Interviewer: The binder covers a patch of helices, loops and a little strand on a Fur family transcriptional regulator from Atopobiaceae.

The target's sequence is MATRGSYNTRQRQAVLDYLAAHTDRYTSVDGVFEALKSRGVEIGRSTIYRTLEAFAGEGMASKVVAPRGEVALYRLVNKGEEDAGQLVCVECGRVSTIDCDAFQEFSHHVRTVHGFAIDLSRTVLYGRCPLCAKGQVTAHA

The 90-residue starting minibinder is NKKDKKELEDYRALFEKFLKKAKKAKNVDQMLNHLLFLRNLLREIEKQIKSNGGDNEEMKKVLPELERLFRELEKEFERRERRERRERRN

Backbone model:
Amino acid sequence: MATRGSYNTRQRQAVLDYLAAHTDRYTSVDGVFEALKSRGVEIGRSTIYRTLEAFAGEGMASKVVAPRGEVALYRLVNKGEEDAGQLVCVECGRVSTIDCDAFQEFSHHVRTVHGFAIDLSRTVLYGRCPLCAKGQVTAHA
Amino acid sequence: NKKDKKELEDYRALFEKFLKKAKKAKNVDQMLNHLLFLRNLLREIEKQIKSNGGDNEEMKKVLPELERLFRELEKEFERRERRERRERRN
């Protein structure tokens, strides 16, 4: 990469590749930083932060605030998710989508009855995944 | 089959959404981000075709069209990048 835009492209691609490999959960700036560092990819935390914020502001990534703190977490949008809510486990951070008929009918009901258009791409329902809901407490999330 | 057809429609919808966003990007940095995302999406589609042993005939038909659209977007990005560089120097 010989130009100033070229070095930015390589750094942006590295962050994108990481998000694309971890679509099953949300991740933090520090999580991306440590993962890339362990692979020998040197990108500063501030550059990662600005890249993730740009991806989120442009709709390529979903951004949520961590349940126990004010740390932003990011996840790449994926196929079939633009019209679906997300279920995020507060204990382990894993994500699943909800796009069943009942959820779509609820969204429609809210629109027709209350005049409110739910932004599904930003809708997150926090709870516990089946593993964590069995009373198993994990420190990994 | 129905699963493959649904998966194709999900990929197409995502691709078209971000293709539109890239064309409307307010600057080359935003457009570049969308280009990188779209390139990643094309790689995912290719991976799906290979993992199905080439049996996903519908994705095989659509991929060349999406690649053509991506190449056209790349050419537009190059034009906009040159224009922005000129404007910054002035």

How do the two meet?

Designer: The binder's first helix follows the target loops around Gly59 and Lys79. Its second lies across target Thr9, Arg12, Gln13 and Glu58, and a hydrophobic patch made of Phe55, Met60, Leu76 and Val77. All structures and outcomes here are computed predictions, plausible but not confirmed by measurement.

Interviewer: The first round changes binder Leu14 to Asn, Gln30 to Trp and Leu32 to Phe. What happens?

Designer: Together they are predicted to destabilize the complex strongly. In the parent sequence, meaning the best design so far, Leu14 rests on target Asn78 and Lys79, Gln30 on Glu58, and Leu32 on Thr9 and Arg12. The variant has no reliable placement, so its contacts are unknown and no single mutation can be blamed.

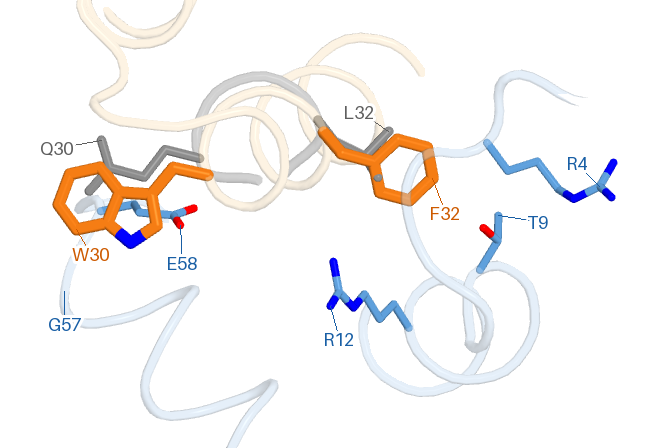
Leu32 to Phe and Gln30 to Trp, old side chains gray and new ones orange, with target Thr9, Arg12 and Glu58 in blue. Here and below, any dashes link polar atoms that lie close in one sampled model; the description keeps to bonds found in a majority of the models.

Interviewer: What about Leu14 to Ala, Lys17 to Arg and Lys21 to Ser, all in the first helix?

Designer: A large destabilization is predicted. The parent's Lys17 grazes target Glu82, and Lys21 hydrogen-bonds to the backbone of target Glu58. Shortening Leu14 and Lys21 could cost both packing and that bond, but the new arrangement is too uncertain to tell.

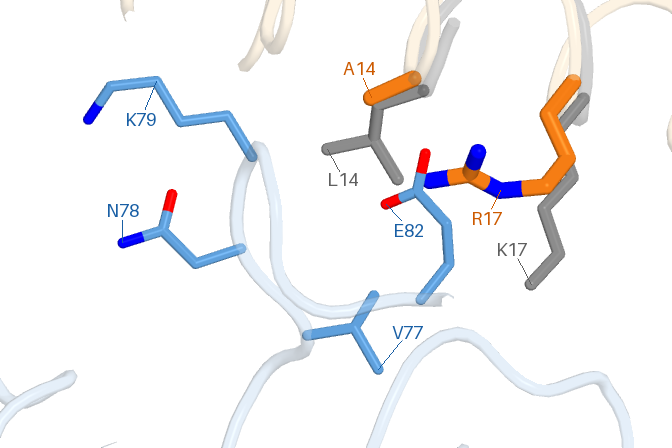
Leu14 to Ala and Lys17 to Arg, with target Asn78, Lys79 and Glu82.

Interviewer: And Asn27 to Thr?

Designer: Predicted stability stays about level. This position is in a binder loop, where neither residue keeps contact with the target. The parent sequence stays.

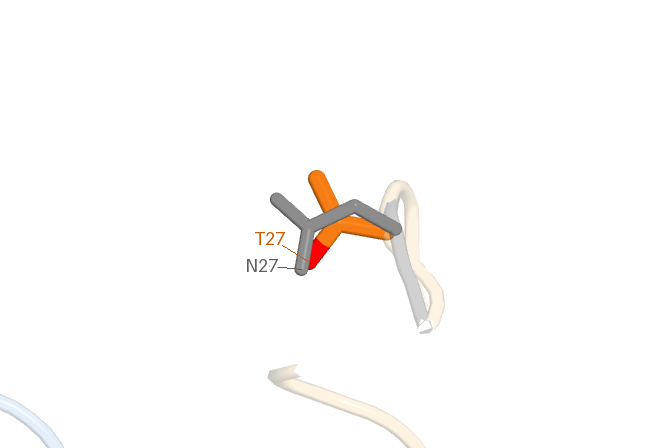
Asn27 to Thr, with no target residue close enough to draw.

Interviewer: How do Ala13 to Leu, Gln30 to Glu and Arg39 to Tyr fare?

Designer: They are predicted to destabilize the complex severely, leaving no dependable binding geometry. Ala13 has no steady partner, but Gln30 lies against target Glu58 and Arg39 hydrogen-bonds to target Gln13. Charge repulsion at position 30 and loss of that bond are both possible causes.

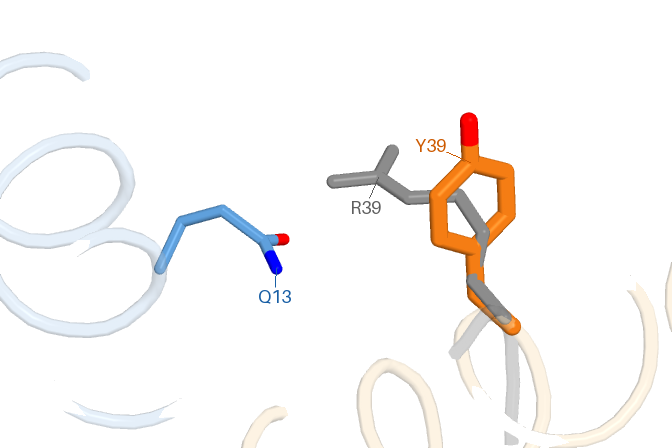
Arg39 to Tyr, with target Gln13.

Interviewer: The next round combines Asp10 to Gln, Asn33 to Asp and His34 to Leu. What is the result?

Designer: This set is predicted to stabilize the complex, and it becomes the parent sequence. Gln10 lies against target Lys79 and Gly80, as Asp10 does. In the second helix, Asn33's hydrogen bonds to target Arg12 and Glu58 give way to a salt bridge from Asp33 to Arg12, with packing on Phe55 and Met60 preserved. Leu34 touches only target Met60, whereas His34 also touches Glu58.

The charge pair and the hydrophobic match of leucine with methionine may explain the gain, though no mutation is isolated. There are apparent costs too. Asp33 sits near the like charge of Glu58, binder Lys21 loses its hydrogen bond, and binder Asp29 loses its salt bridge and backbone hydrogen bond to Arg12.

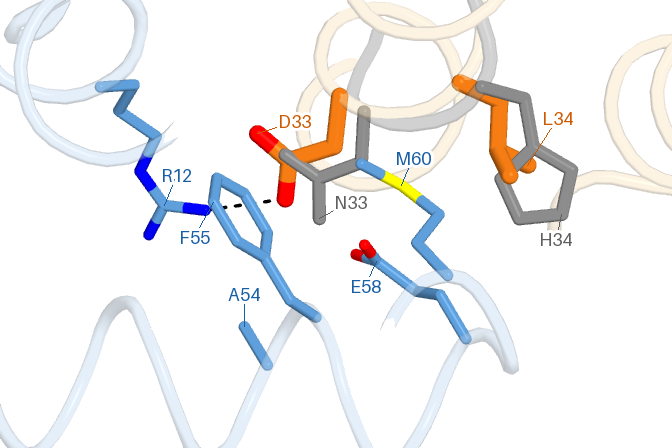
Asn33 to Asp and His34 to Leu, with target Arg12, Phe55, Glu58 and Met60.

Interviewer: What does Asp29 to Leu do?

Designer: It is predicted to destabilize the complex greatly. Asp29, early in the second helix, now has no steady target contact, and the variant cannot be placed with confidence. The contacts don't explain this result.

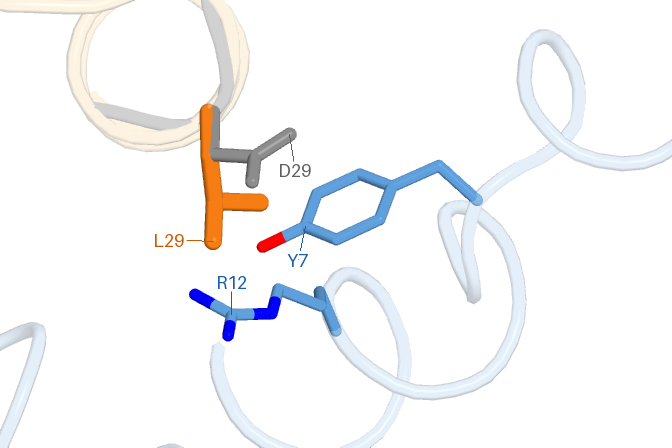
Asp29 to Leu, with target Tyr7 and Arg12.

Interviewer: And next door, Gln30 to Asp?

Designer: The prediction is a far less stable complex, with no trustworthy structure. Neutral Gln30 rests against target Glu58, where a shorter, negative side chain may lose reach and be repelled. The variants carrying Trp or Glu here also fare badly, which suggests that glutamine's size and neutrality both matter, although those include other mutations.

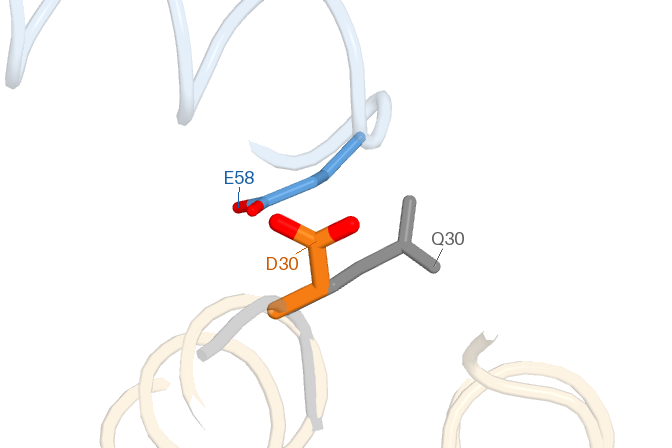
Gln30 to Asp, with target Glu58.

Interviewer: What follows from Lys17 to Arg, Phe18 to Tyr and Lys21 to Glu?

Designer: Strong destabilization is predicted, and the binder's position becomes uncertain. Phe18 sits on target Gly59, Met60 and Val77, while the two lysines only brush Glu82 and Glu58. A hydroxyl may be hard to bury in that nonpolar spot, and Glu21 may repel Glu58, but this round cannot separate them.

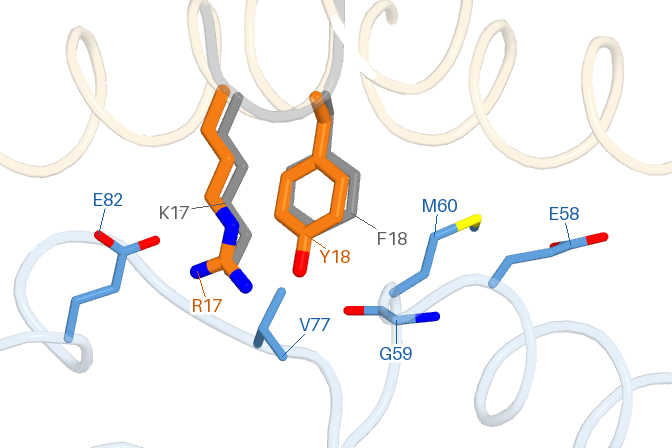
Phe18 to Tyr and Lys17 to Arg, with target Gly59, Met60, Val77 and Glu82.

Interviewer: How about Phe37 to Val?

Designer: That alone is predicted to destabilize the complex sharply. Phe37 extends from the second helix onto target Met60, Leu76 and Val77, and with valine no convincing binding mode emerges. Valine is hydrophobic too, but probably too short to cover the patch, and it is less suited to a helix.

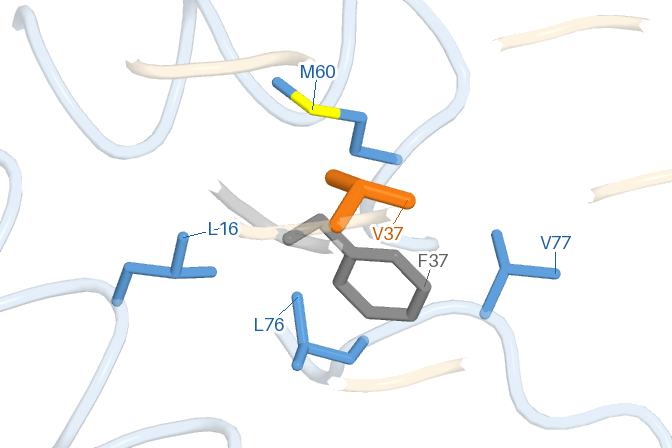
Phe37 to Val, with target Leu16, Met60, Leu76 and Val77.

Interviewer: In the first helix, what does Tyr11 to Asp give?

Designer: It destabilizes the modelled complex, so Tyr11 stays. Asp11 still touches target Lys79 and adds a salt bridge to it, while binder Leu36 gains contact with target Thr9. Perhaps a broad ring against lysine's hydrocarbon stem is worth more than a charge pair competing with water.

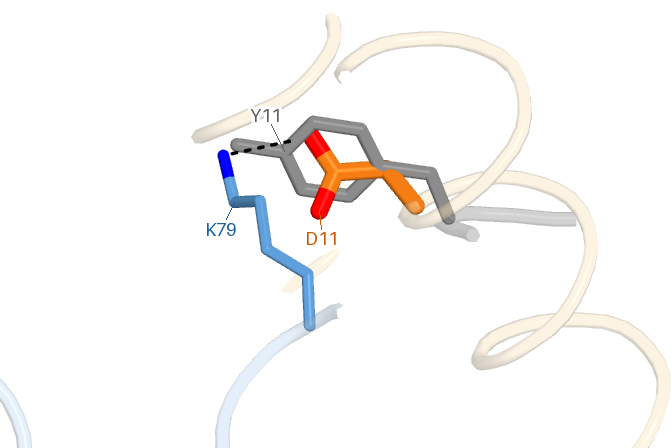
Tyr11 to Asp, with target Lys79.

Interviewer: And Asn40 to Tyr, in the second helix?

Designer: This mutation is predicted to stabilize the complex, and it joins the parent sequence. Asn40 hardly reaches target Leu16 and Ala20, whereas Tyr40 settles against Ala20 and Leu76. The larger ring seems to extend the hydrophobic contact beside binder Phe37. Binder Lys21 also regains its hydrogen bond to the backbone of target Glu58.

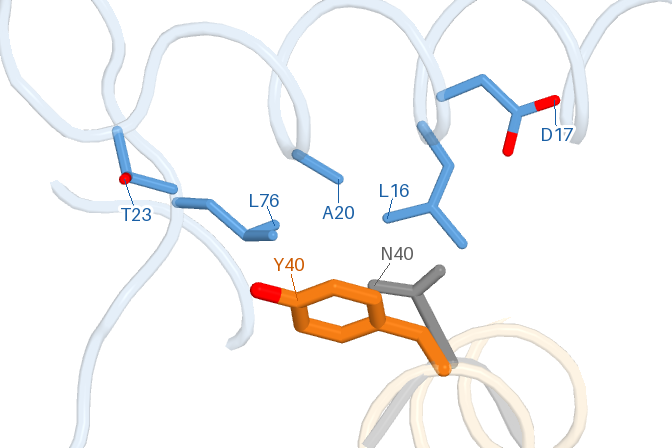
Asn40 to Tyr, with target Leu16, Ala20 and Leu76.

Interviewer: What comes of Ala13 to Arg?

Designer: The predicted complex is about as stable as before. Neither side chain at this first-helix position engages the target steadily, and alanine is kept.

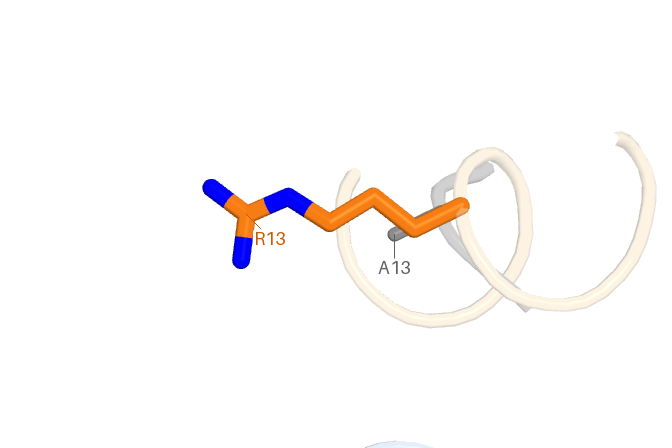
Ala13 to Arg, with no target residue close enough to draw.

Interviewer: Then come Phe18 to Ser, Tyr40 to Leu and Glu81 to Met. How do they do?

Designer: They are predicted to destabilize the complex heavily, with no clear placement for the binder. Glu81, in the third helix, has no steady target contact. The likelier cause is removing two rings, Phe18 from target Gly59, Met60 and Val77, and Tyr40 from Ala20 and Leu76, though their shares are unknown.

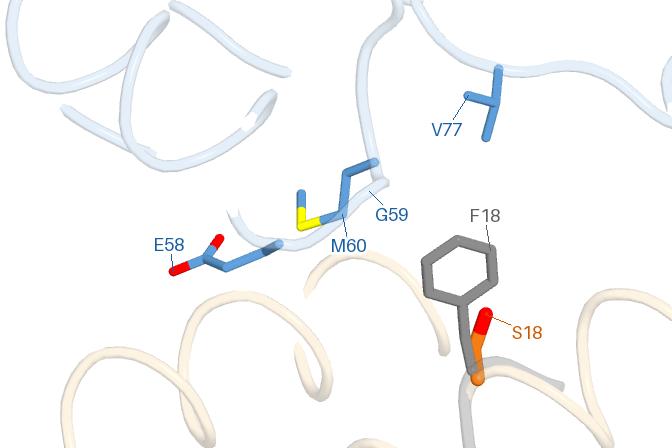
Phe18 to Ser, with target Gly59, Met60 and Val77.

Interviewer: What about Lys23 to Leu?

Designer: No real change in stability is predicted. This first-helix position makes no lasting target contact either way. A salt bridge appears between binder Lys17 and target Glu82 without evident benefit, and the parent sequence stands.

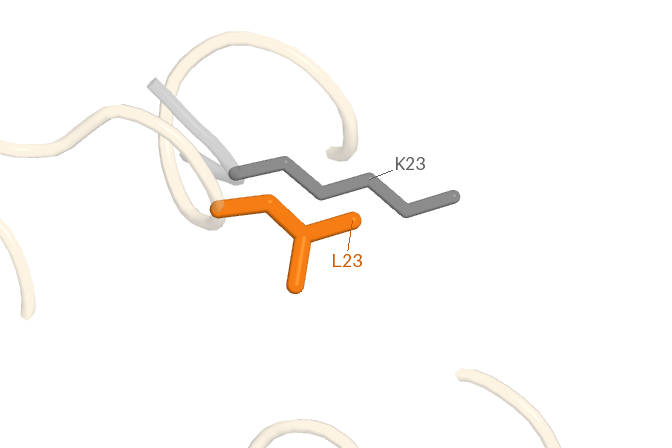
Lys23 to Leu, with no target residue close enough to draw.

Interviewer: And the round with Leu36 to Met, Phe70 to His and Glu81 to Asp?

Designer: It comes out roughly neutral in the prediction and is not carried forward. Met36 lies on target Arg12 and Gln13 as leucine does, and position 70 has no steady partner before or after. Asp81 gains a salt bridge to target Arg4, but binder Asp33 loses its packing on Arg12, and Arg39 its bond to Gln13. These shifts may cancel.

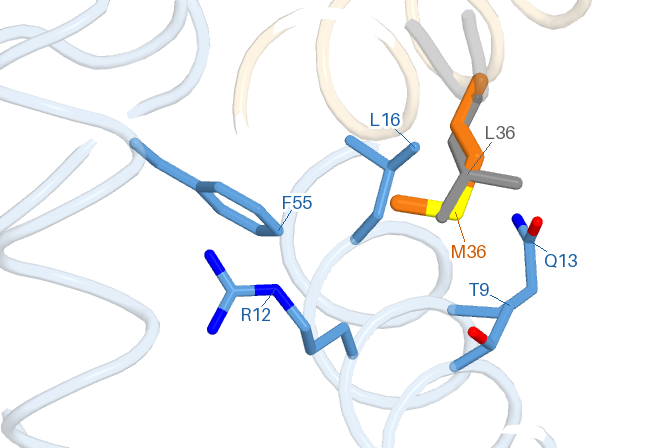
Leu36 to Met, with target Thr9, Arg12 and Gln13.

Interviewer: What is the effect of Asp29 to Gly, Leu32 to Ile and Glu81 to Asp?

Designer: They are predicted to destabilize the complex and are dropped. Leu32 rests on target Thr9, which Ile32 only skims. Position 29 trades a faint touch on target Asn8 for one on Glu58, and Asp81 finds no steady partner this time. Looser packing, or glycine weakening the helix, could be responsible, despite a new salt bridge from binder Lys17 to target Glu82.

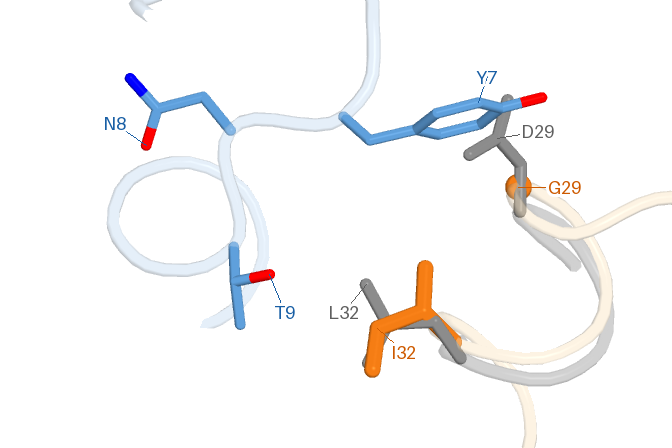
Leu32 to Ile and Asp29 to Gly, with target Tyr7, Asn8 and Thr9.

Interviewer: How does Leu32 to Gln compare?

Designer: It leaves predicted stability essentially unchanged, so leucine remains. Gln32 keeps the packing on target Thr9 and adds a hydrogen bond to it, and binder Leu14 gains contact with target Lys79. Possibly offsetting this, binder Asp33 loses contact with target Met60, and Arg39 loses its bond to Gln13.

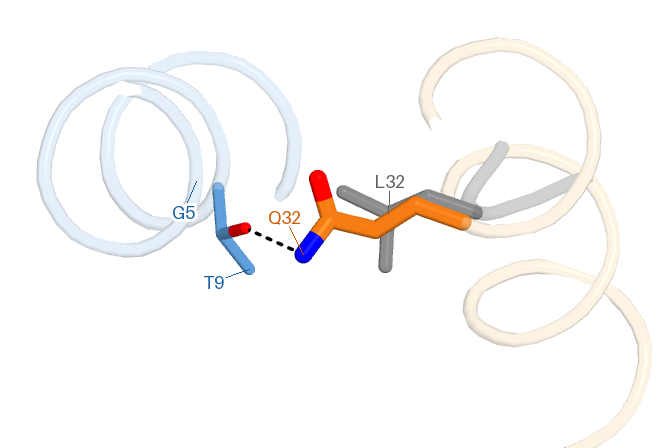
Leu32 to Gln, with target Gly5 and Thr9.

Interviewer: Which design is best overall?

Designer: The one carrying Asp10 to Gln, Asn33 to Asp, His34 to Leu and Asn40 to Tyr. It is predicted to form a far more stable complex than the starting design, with a confidently modelled interface.

Its sequence is NKKDKKELEQYRALFEKFLKKAKKAKNVDQMLDLLLFLRYLLREIEKQIKSNGGDNEEMKKVLPELERLFRELEKEFERRERRERRERRN

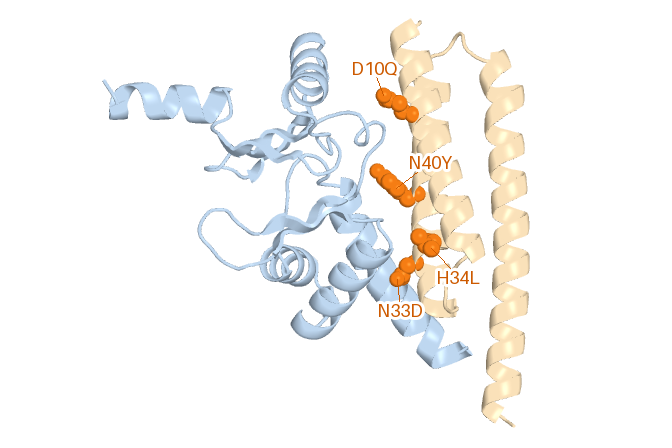
The whole final complex, with the target pale blue, the binder pale orange and side chains that differ from the start as orange spheres.

Interviewer: So what does this target want from a binder?

Designer: The predictions favor large nonpolar side chains over target Ala20, Met60, Leu76 and Val77, supplied by binder Phe18, Leu34, Phe37 and Tyr40. Single mutations support the rings at 37 and 40, while the evidence for 18 and 34 comes from combinations.

Around that core, they favor Asp33 paired with target Arg12, neutral Gln30 beside Glu58, and Tyr11 and Gln10 against Lys79, though Asp33 and Gln10 are supported only as part of a set. Binder Lys21 and Arg39 donate hydrogen bonds to the target's Glu58 backbone and Gln13. Position 32 accepts leucine or glutamine, position 36 appears to accept methionine, and positions 13, 23 and 27 tolerate the single mutations tried.

The predictions argue against shrinking the interface rings, placing an acid at 30 or putting leucine at 29. They also suggest that an extra salt bridge is no reason to give up good packing.